Designing a minibinder against an AraC family ligand-binding domain

A tyrosine on an early strand of the target lies where two helices and the tail of a 66-residue minibinder meet. The target is an AraC family ligand binding domain-containing protein from Vibrio. All structures and outcomes here are computed, with changes in binding reflecting how a structure prediction model rates each variant's interface.

Target sequence: MEQIQYYATDHDQLSLIEAKYHKFAFQRHYHLDFHLGLITHGEQKFHYQGSHHQVGHGQIVIMPPDELHDGQSKLASGYQVNVFSIEPHLLSDLADLKQNGQIIRFNELIISDPQIFSQLSNLHALLRRENLSQLTKDCLPFEGFNQLFDRYGSLARQKVIPLGKQSLNTL

Starting binder: SILEFFLRRVKFVDPDNPKNNPDKLEKLIEEAIESVKKEAGEELTDQELIELVSKVLLSKGFFFVW

The predicted pose of the binder on its target:
Amino acid sequence: MEQIQYYATDHDQLSLIEAKYHKFAFQRHYHLDFHLGLITHGEQKFHYQGSHHQVGHGQIVIMPPDELHDGQSKLASGYQVNVFSIEPHLLSDLADLKQNGQIIRFNELIISDPQIFSQLSNLHALLRRENLSQLTKDCLPFEGFNQLFDRYGSLARQKVIPLGKQSLNTL
Amino acid sequence: SILEFFLRRVKFVDPDNPKNNPDKLEKLIEEAIESVKKEAGEELTDQELIELVSKVLLSKGFFFVW
Repeated sequence: MEQIQYYATDHDQLSLIEAKYHKFAFQRHYHLDFHLGLITHGEQKFHYQGSHHQVGHGQIVIMPPDELHDGQSKLASGYQVNVFSIEPHLLSDLADLKQNGQIIRFNELIISDPQIFSQLSNLHALLRRENLSQLTKDCLPFEGFNQLFDRYGSLARQKVIPLGKQSLNTL
Repeated sequence: SILEFFLRRVKFVDPDNPKNNPDKLEKLIEEAIESVKKEAGEELTDQELIELVSKVLLSKGFFFVW
């Protein structure tokens, strides 16, 4: 039986999902957030950008916003995933904290990195705890995502407006 | 708000599906929120409300996907 639990955090731009999927197969869909999925049990298969993909225990999926994909369990026993749902504006805020004036994006769909997986699993659990101070809850996402961004993130250059190209007031 | 929480997260369906009507989805979520408040009370925490509303939507065949 499918078991899906959502968690709000103190950031409106970040929410969490704990899920166990068994027989349910996702139809093609998209979301407006980045989804970082930590596979904690079993294996998922999915179709994305014309290709078939598989992920299993200890792997991380980074599904970008506005991208059509599906999903189902590869195994009859199902799979389990812990998901961060992250609005792109929060990622832009993280880039501003690094003072680069750029946006963060990810070049890899599937990451196999036991250290990052463990760190993100711990962050997911910490963000679900009720006993954390407001300051701690406000700071955790920036601290917890730092190494993920350093290893697998890249900064996209903002488009530079050429000299002489301006908005004209035509009133 | 709890309505906005679900609206951002229930938009996982293929936009080319003619049954995807944002107004119908909003009403469905509002009805689920009202149902939970009537059955479980008005003093739920946001997290308790999120949990119970998620179960109502799931029972109606709305599987939140990732």

Each trial mutates the template, the best binder so far, and its mutations are carried forward only where stated. Residues belong to the binder unless marked as the target's.

Q: Loop residue D14 grazes target R28 and H29, while tail residue F64 packs on target Y6. What does D14H/F64H do?

A: It is predicted to be neutral. H14 has no steady contact, and H64 packs on target I4, Y6 and I17, so another ring apparently serves at 64.

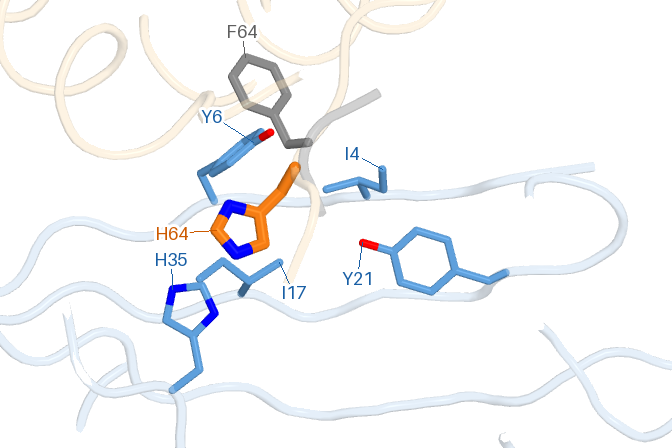
F64H near target I4, Y6 and I17, with the old side chain gray, the new orange and target residues blue. Each close-up shows one of several predicted models, with close polar atoms joined by dashes; the text counts only contacts that most of the models share.

Q: F5, in helix 1, packs on target Y6, Y7, A8 and S15, and tail residue F63 on target E2 and F24. How does F5L/F63Y fare?

A: Predicted affinity falls. The model cannot place this variant reliably, leaving the cause open.

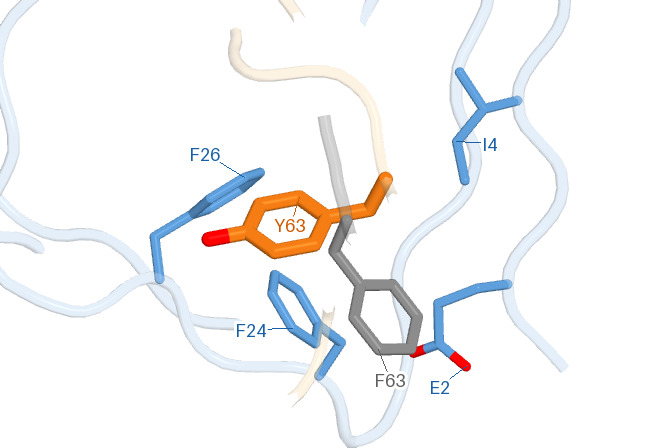
F63Y near target E2, I4, F24 and F26.

Q: Loop residue F12 has no steady contact, E51 in helix 3 touches target Q5, and the terminal W66 fills a pocket including target Y21, F26, H35, V61 and V83. What follows from F12T/E51L/W66T?

A: The combination is computed to be unfavorable, with no dependable pose. Threonine would probably leave much of the pocket empty.

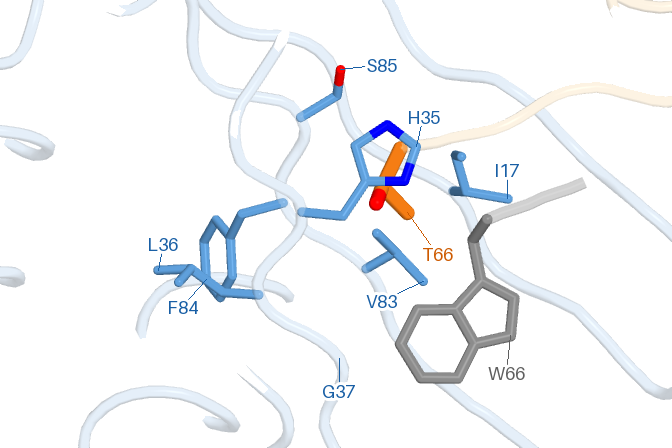
W66T laid onto the template's pose, near target I17, H35 and V83.

Q: Next to F12, V13 brushes target R28 to Y30, while I50 in helix 3 packs on target Y6. What about F12L/V13E/I50V?

A: Predicted affinity holds steady. L12 packs on target Y30 and forms a backbone hydrogen bond with it, and V50 keeps target Y6. Contacts lost by F5, V65 and W66 may offset the gain.

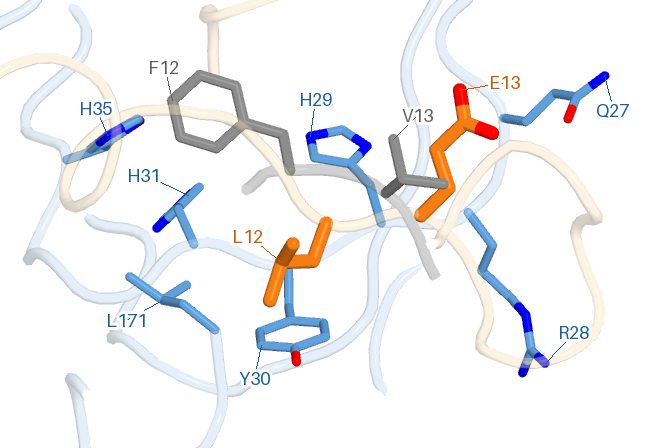
F12L/V13E beside target Q27 to H31.

Q: Loop residue P15 rests on target Y30, L58 in helix 3 on target I4, and F63 on target F24. How does P15N/L58V/F63Q compare?

A: It is predicted to be deleterious, and its placement is uncertain. Shrinking these nonpolar contacts or making them polar may be the cost.

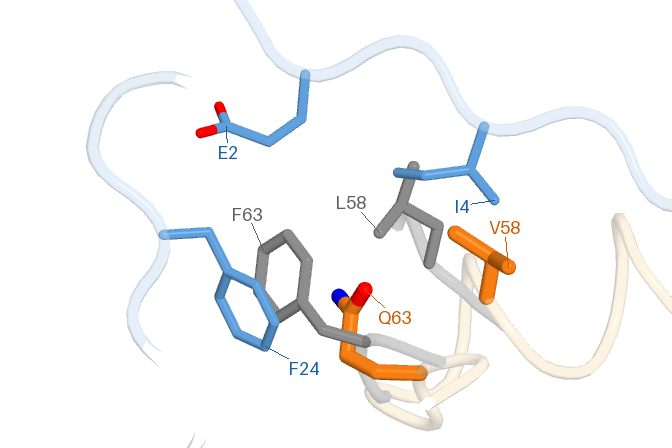
F63Q/L58V near target E2, I4 and F24.

Q: F12 lacks a steady partner, and I50 meets target Y6. What happens with F12M/I50Y?

A: The computed effect is neutral, though no reliable pose emerges to explain it.

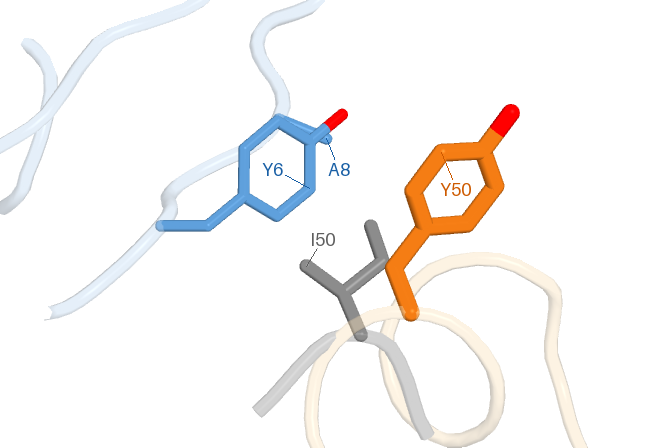
I50Y near target Y6 and A8.

Q: F12Q/F63W/W66H changes the unengaged F12, the ring on target F24 and the pocket residue. What results?

A: Predicted affinity falls, with no trustworthy pose. Histidine may be too small and polar for the pocket, though the other mutations could contribute.

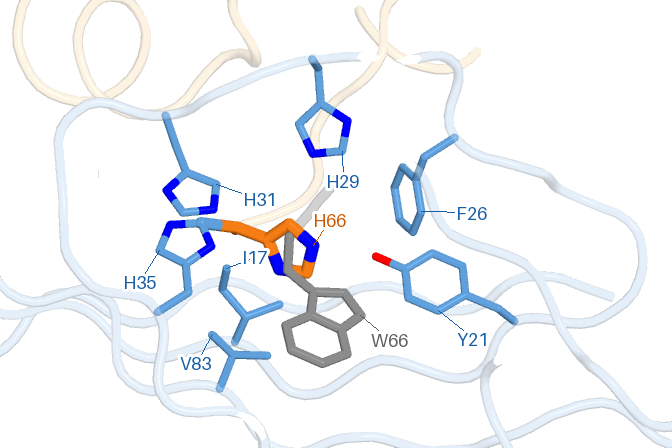
W66H among target Y21, F26, H35 and V83.

Q: Loop residue K11 grazes target L32, E51 packs on target Q5, and F63 on target E2 and F24. What does K11N/E51T/F63I do?

A: It is predicted to be beneficial and becomes the template. The pose shifts: N11 packs on target H29, T51 hydrogen-bonds to target Q5, I63 adds target I4 and F26, and F12 settles on target Y30 and L32. A few tail contacts go, but branched isoleucine may suit this nonpolar patch better than a ring. No mutation is isolated.

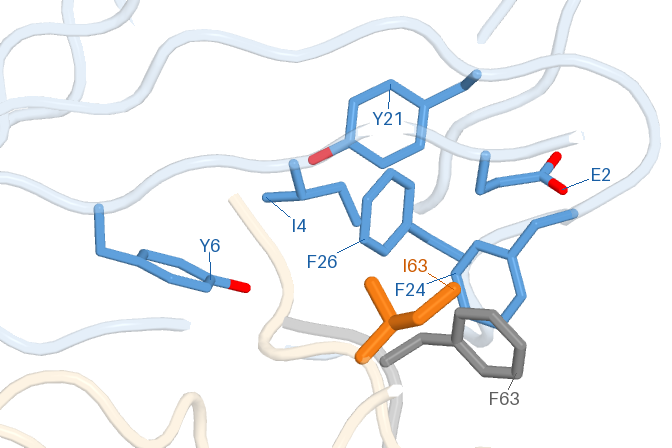
F63I against target E2, I4, F24 and F26.

Q: E4 in helix 1 and loop residue V10 have no steady contacts, while F12 packs on target Y30 and L32. How does E4R/V10M/F12I fare?

A: The prediction is neutral. I12 keeps those contacts and M10 finds none. New salt bridges, from R4 to target E87 and R8 to target D33, bring no evident net gain.

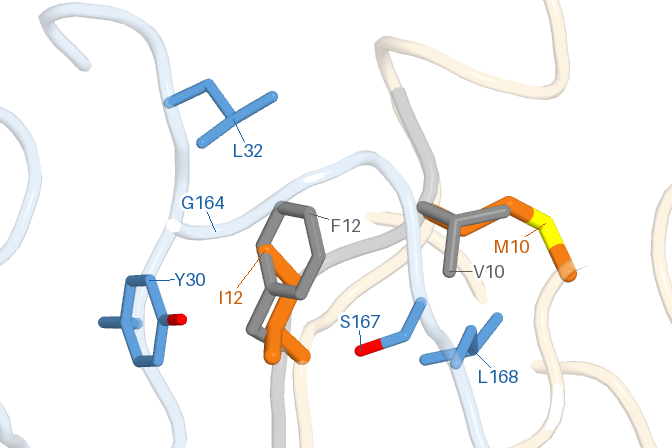
F12I/V10M, with target Y30 and L32.

Q: N11 sits on target H29, and F12 on target Y30 and L32. What follows from N11L/F12Y?

A: This pair is computed to be unfavorable. The pose shifts, L11 packs on target F26, H29 and H31, and Y12 keeps the old contacts. F5 loses target Y7, but the contacts offer no clear explanation.

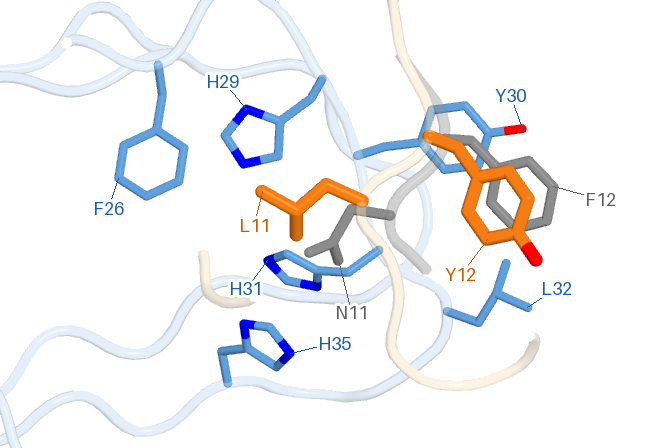
F12Y/N11L near target F26, H29, Y30 and L32.

Q: F5 lies on target Y6 to A8, V13 skims target Q27 and R28, and F64 packs on and backbone-bonds to target Y6. What about F5A/V13N/F64W?

A: Predicted affinity falls sharply, and the binder has no reliable placement. Removing the F5 ring or crowding position 64 could be responsible.

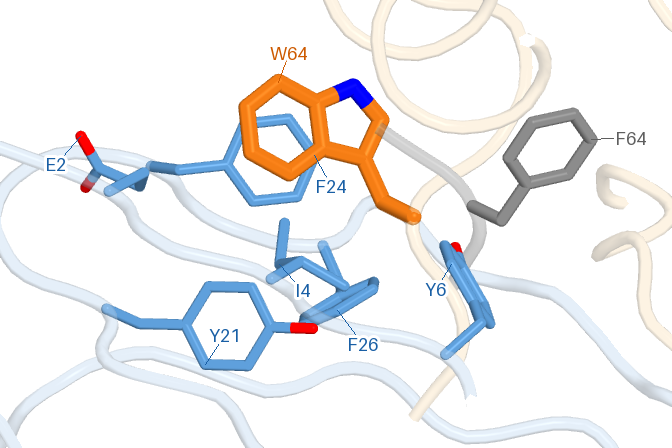
F64W near target I4, Y6, Y21 and F24.

Q: F5, I50 and F64 all pack on target Y6. How does F5A/I50M/F64D compare?

A: It is predicted to be deleterious, with an uncertain pose. Losing two rings and placing a charge beside the tyrosine probably erodes the packing.

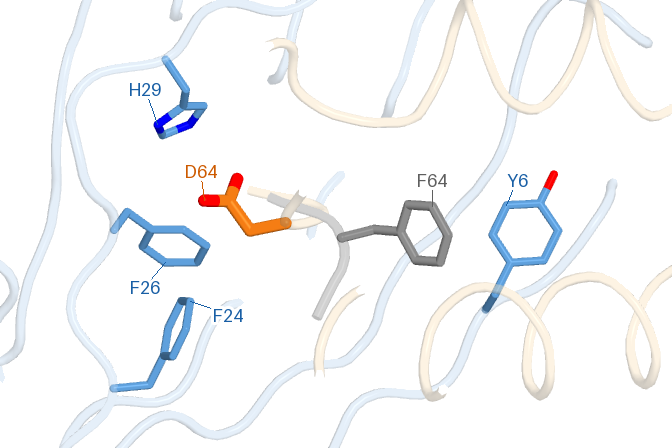
F64D near target Y6, F24 and F26.

Q: F12 packs on target Y30 and L32, and tail residue V65 lightly touches target F26, H29 and H35. What does F12I/V65G do?

A: Predicted affinity rises sharply, making this the template. I12 preserves the contacts, and G65 only skims the pocket's rim. Since F12I appeared in a neutral trial, glycine is the likelier contributor, perhaps by letting the tail bend to seat W66.

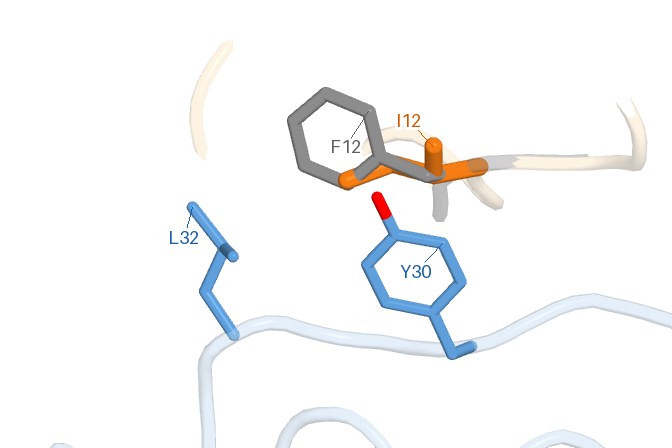
F12I against target Y30 and L32.

Q: N11 packs on target H29, V13 grazes target R28 and H29, and G65 borders the pocket. What results from N11S/V13H/G65L?

A: It is computed to be strongly unfavorable. S11 has no steady contact, H13 stays peripheral, and L65 packs on target F26. W66 loses its backbone bond to target H31, suggesting that bulk at 65 disturbs the tail.

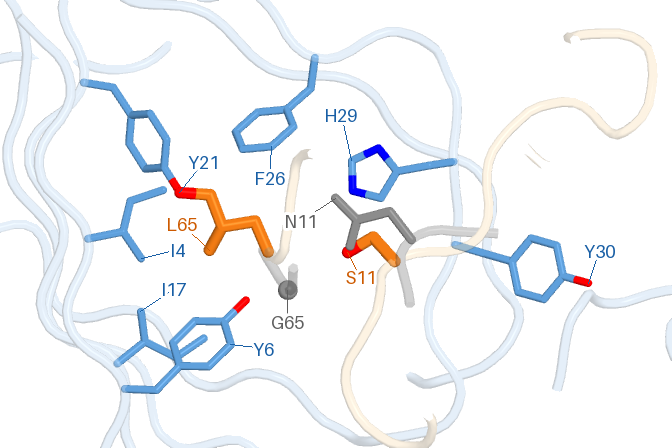
G65L/N11S near target Y21, F26 and H29.

Q: N11 contacts target H29, I50 contacts target Y6, and W66 fills the pocket, hydrogen-bonding to target Y79. How does N11Q/I50T/W66Y fare?

A: Predicted affinity falls steeply, and no convincing pose is found. Even tyrosine may fill the pocket poorly, although it is not tested alone.

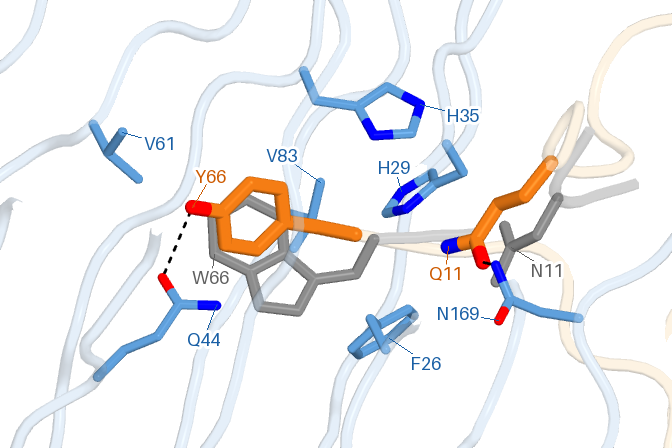
W66Y/N11Q near target F26, H29, H35 and V83.

Q: F5 spans target Y6, Y7, A8 and S15, V13 brushes target R28 and H29, and F64 holds target Y6. What about F5L/V13I/F64I?

A: It is predicted to be strongly deleterious. I13 remains marginal and I64 keeps its contacts, but L5 only grazes target A8. That points to the lost F5 ring, whose broad face covers the strand.

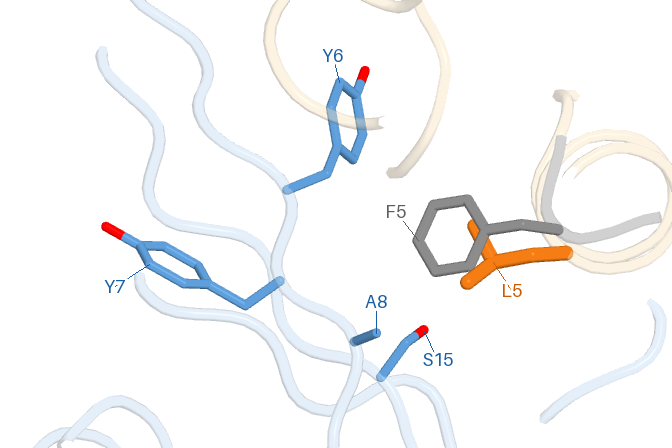
F5L near target Y6, Y7, A8 and S15.

Q: E4 and loop residue P18 lack steady contacts, while R9 in helix 1 hydrogen-bonds to target S15. What follows from E4R/R9L/P18E?

A: Predicted affinity rises, and this becomes the template. R4 bonds to the target D12 backbone and forms a salt bridge with target E87, L9 packs on target Y6, and E18 makes no steady contact. D14 loses a salt bridge to target R28. Charge pairing and nonpolar packing may both help, though E4R also appeared in a neutral trial.

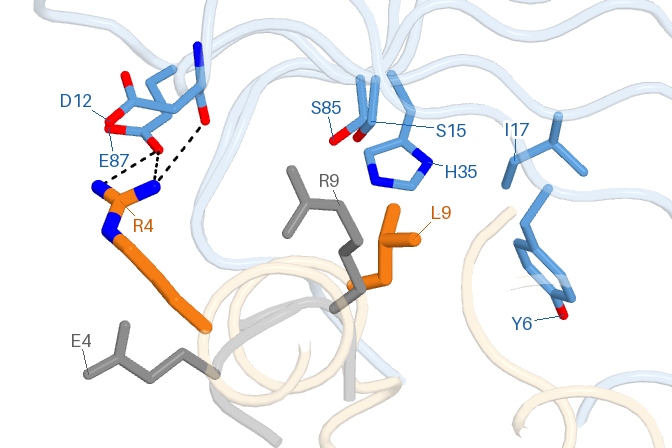
R9L/E4R near target Y6, D12, S15 and E87.

Q: V13 packs on target Q27, and F64 on target Y6. What does V13T/F64L do?

A: It is computed to be neutral. T13 only brushes the target loop, while L64 keeps the packing and backbone bond, so a ring seems dispensable at 64.

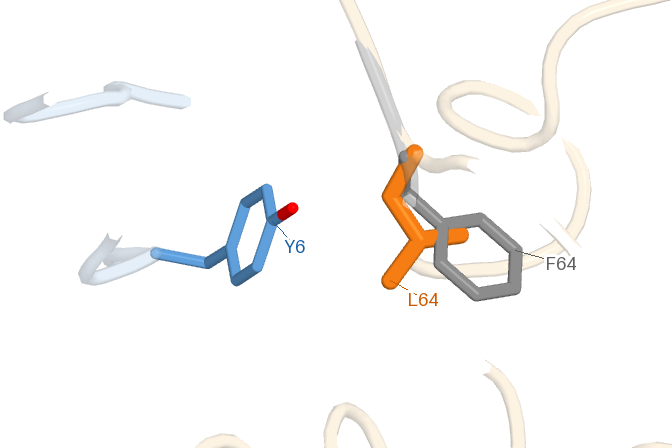
F64L beside target Y6.

Q: I12 packs on target Y30 and L32, T51 hydrogen-bonds to target Q5, and G65 adjoins the pocket. How does I12F/T51E/G65V compare?

A: Predicted affinity falls. F12 keeps the contacts, E51 loses target Q5, and V65 packs on target Y6, I17 and V83. W66 loses its packing on target H35 and its bond to target Y79, again suggesting that a side chain at 65 unsettles it.

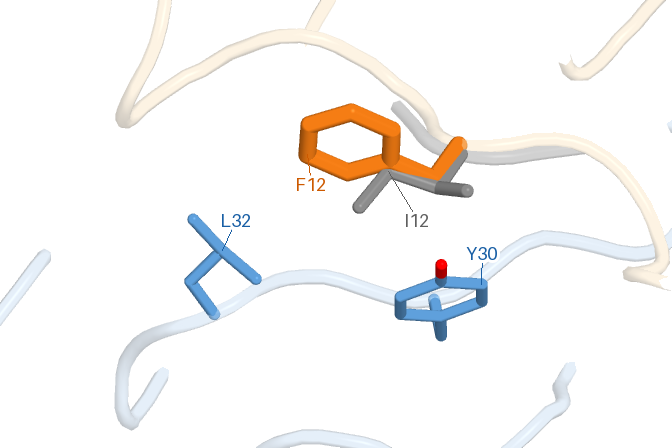
I12F against target Y30 and L32.

The best design carries E4R/R9L/K11N/F12I/P18E/E51T/F63I/V65G. Its modelled interface is confident, and it is predicted to bind far better than the start.

Final binder: SILRFFLRLVNIVDPDNEKNNPDKLEKLIEEAIESVKKEAGEELTDQELITLVSKVLLSKGFIFGW

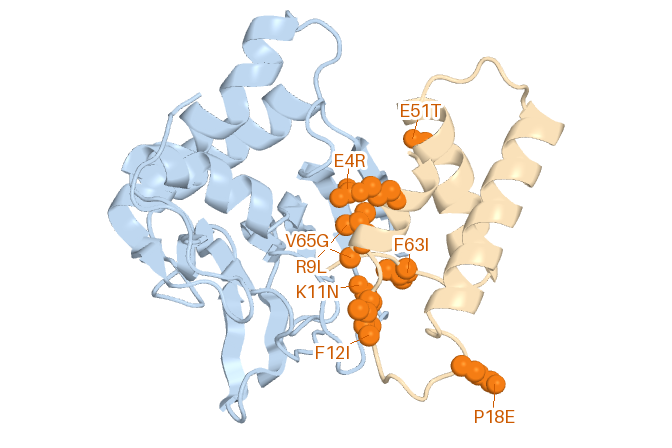
The final complex, with the target pale blue, the binder pale orange and side chains differing from the start as orange spheres.

The predictions favor two main anchors: W66 in the largely aromatic and nonpolar pocket, with backbone bonds to the target's histidines, and F5 across target Y6 to A8. Every variant replacing either fares worse, though always alongside other mutations. They also favor glycine at 65, isoleucine at 63 against target I4, F24 and F26, and nonpolar packing around target Y6 from positions 9, 50 and 64.

Around that core, the favored design has arginines at 4 and 8 facing the target's acidic D33 and E87, and polar N11, Q47 and T51 for hydrogen bonds. Position 12 accepts several nonpolar side chains while its backbone pairs with target Y30. The predictions argue against shrinking either anchor, adding bulk at 65, or putting polar or larger side chains at 63.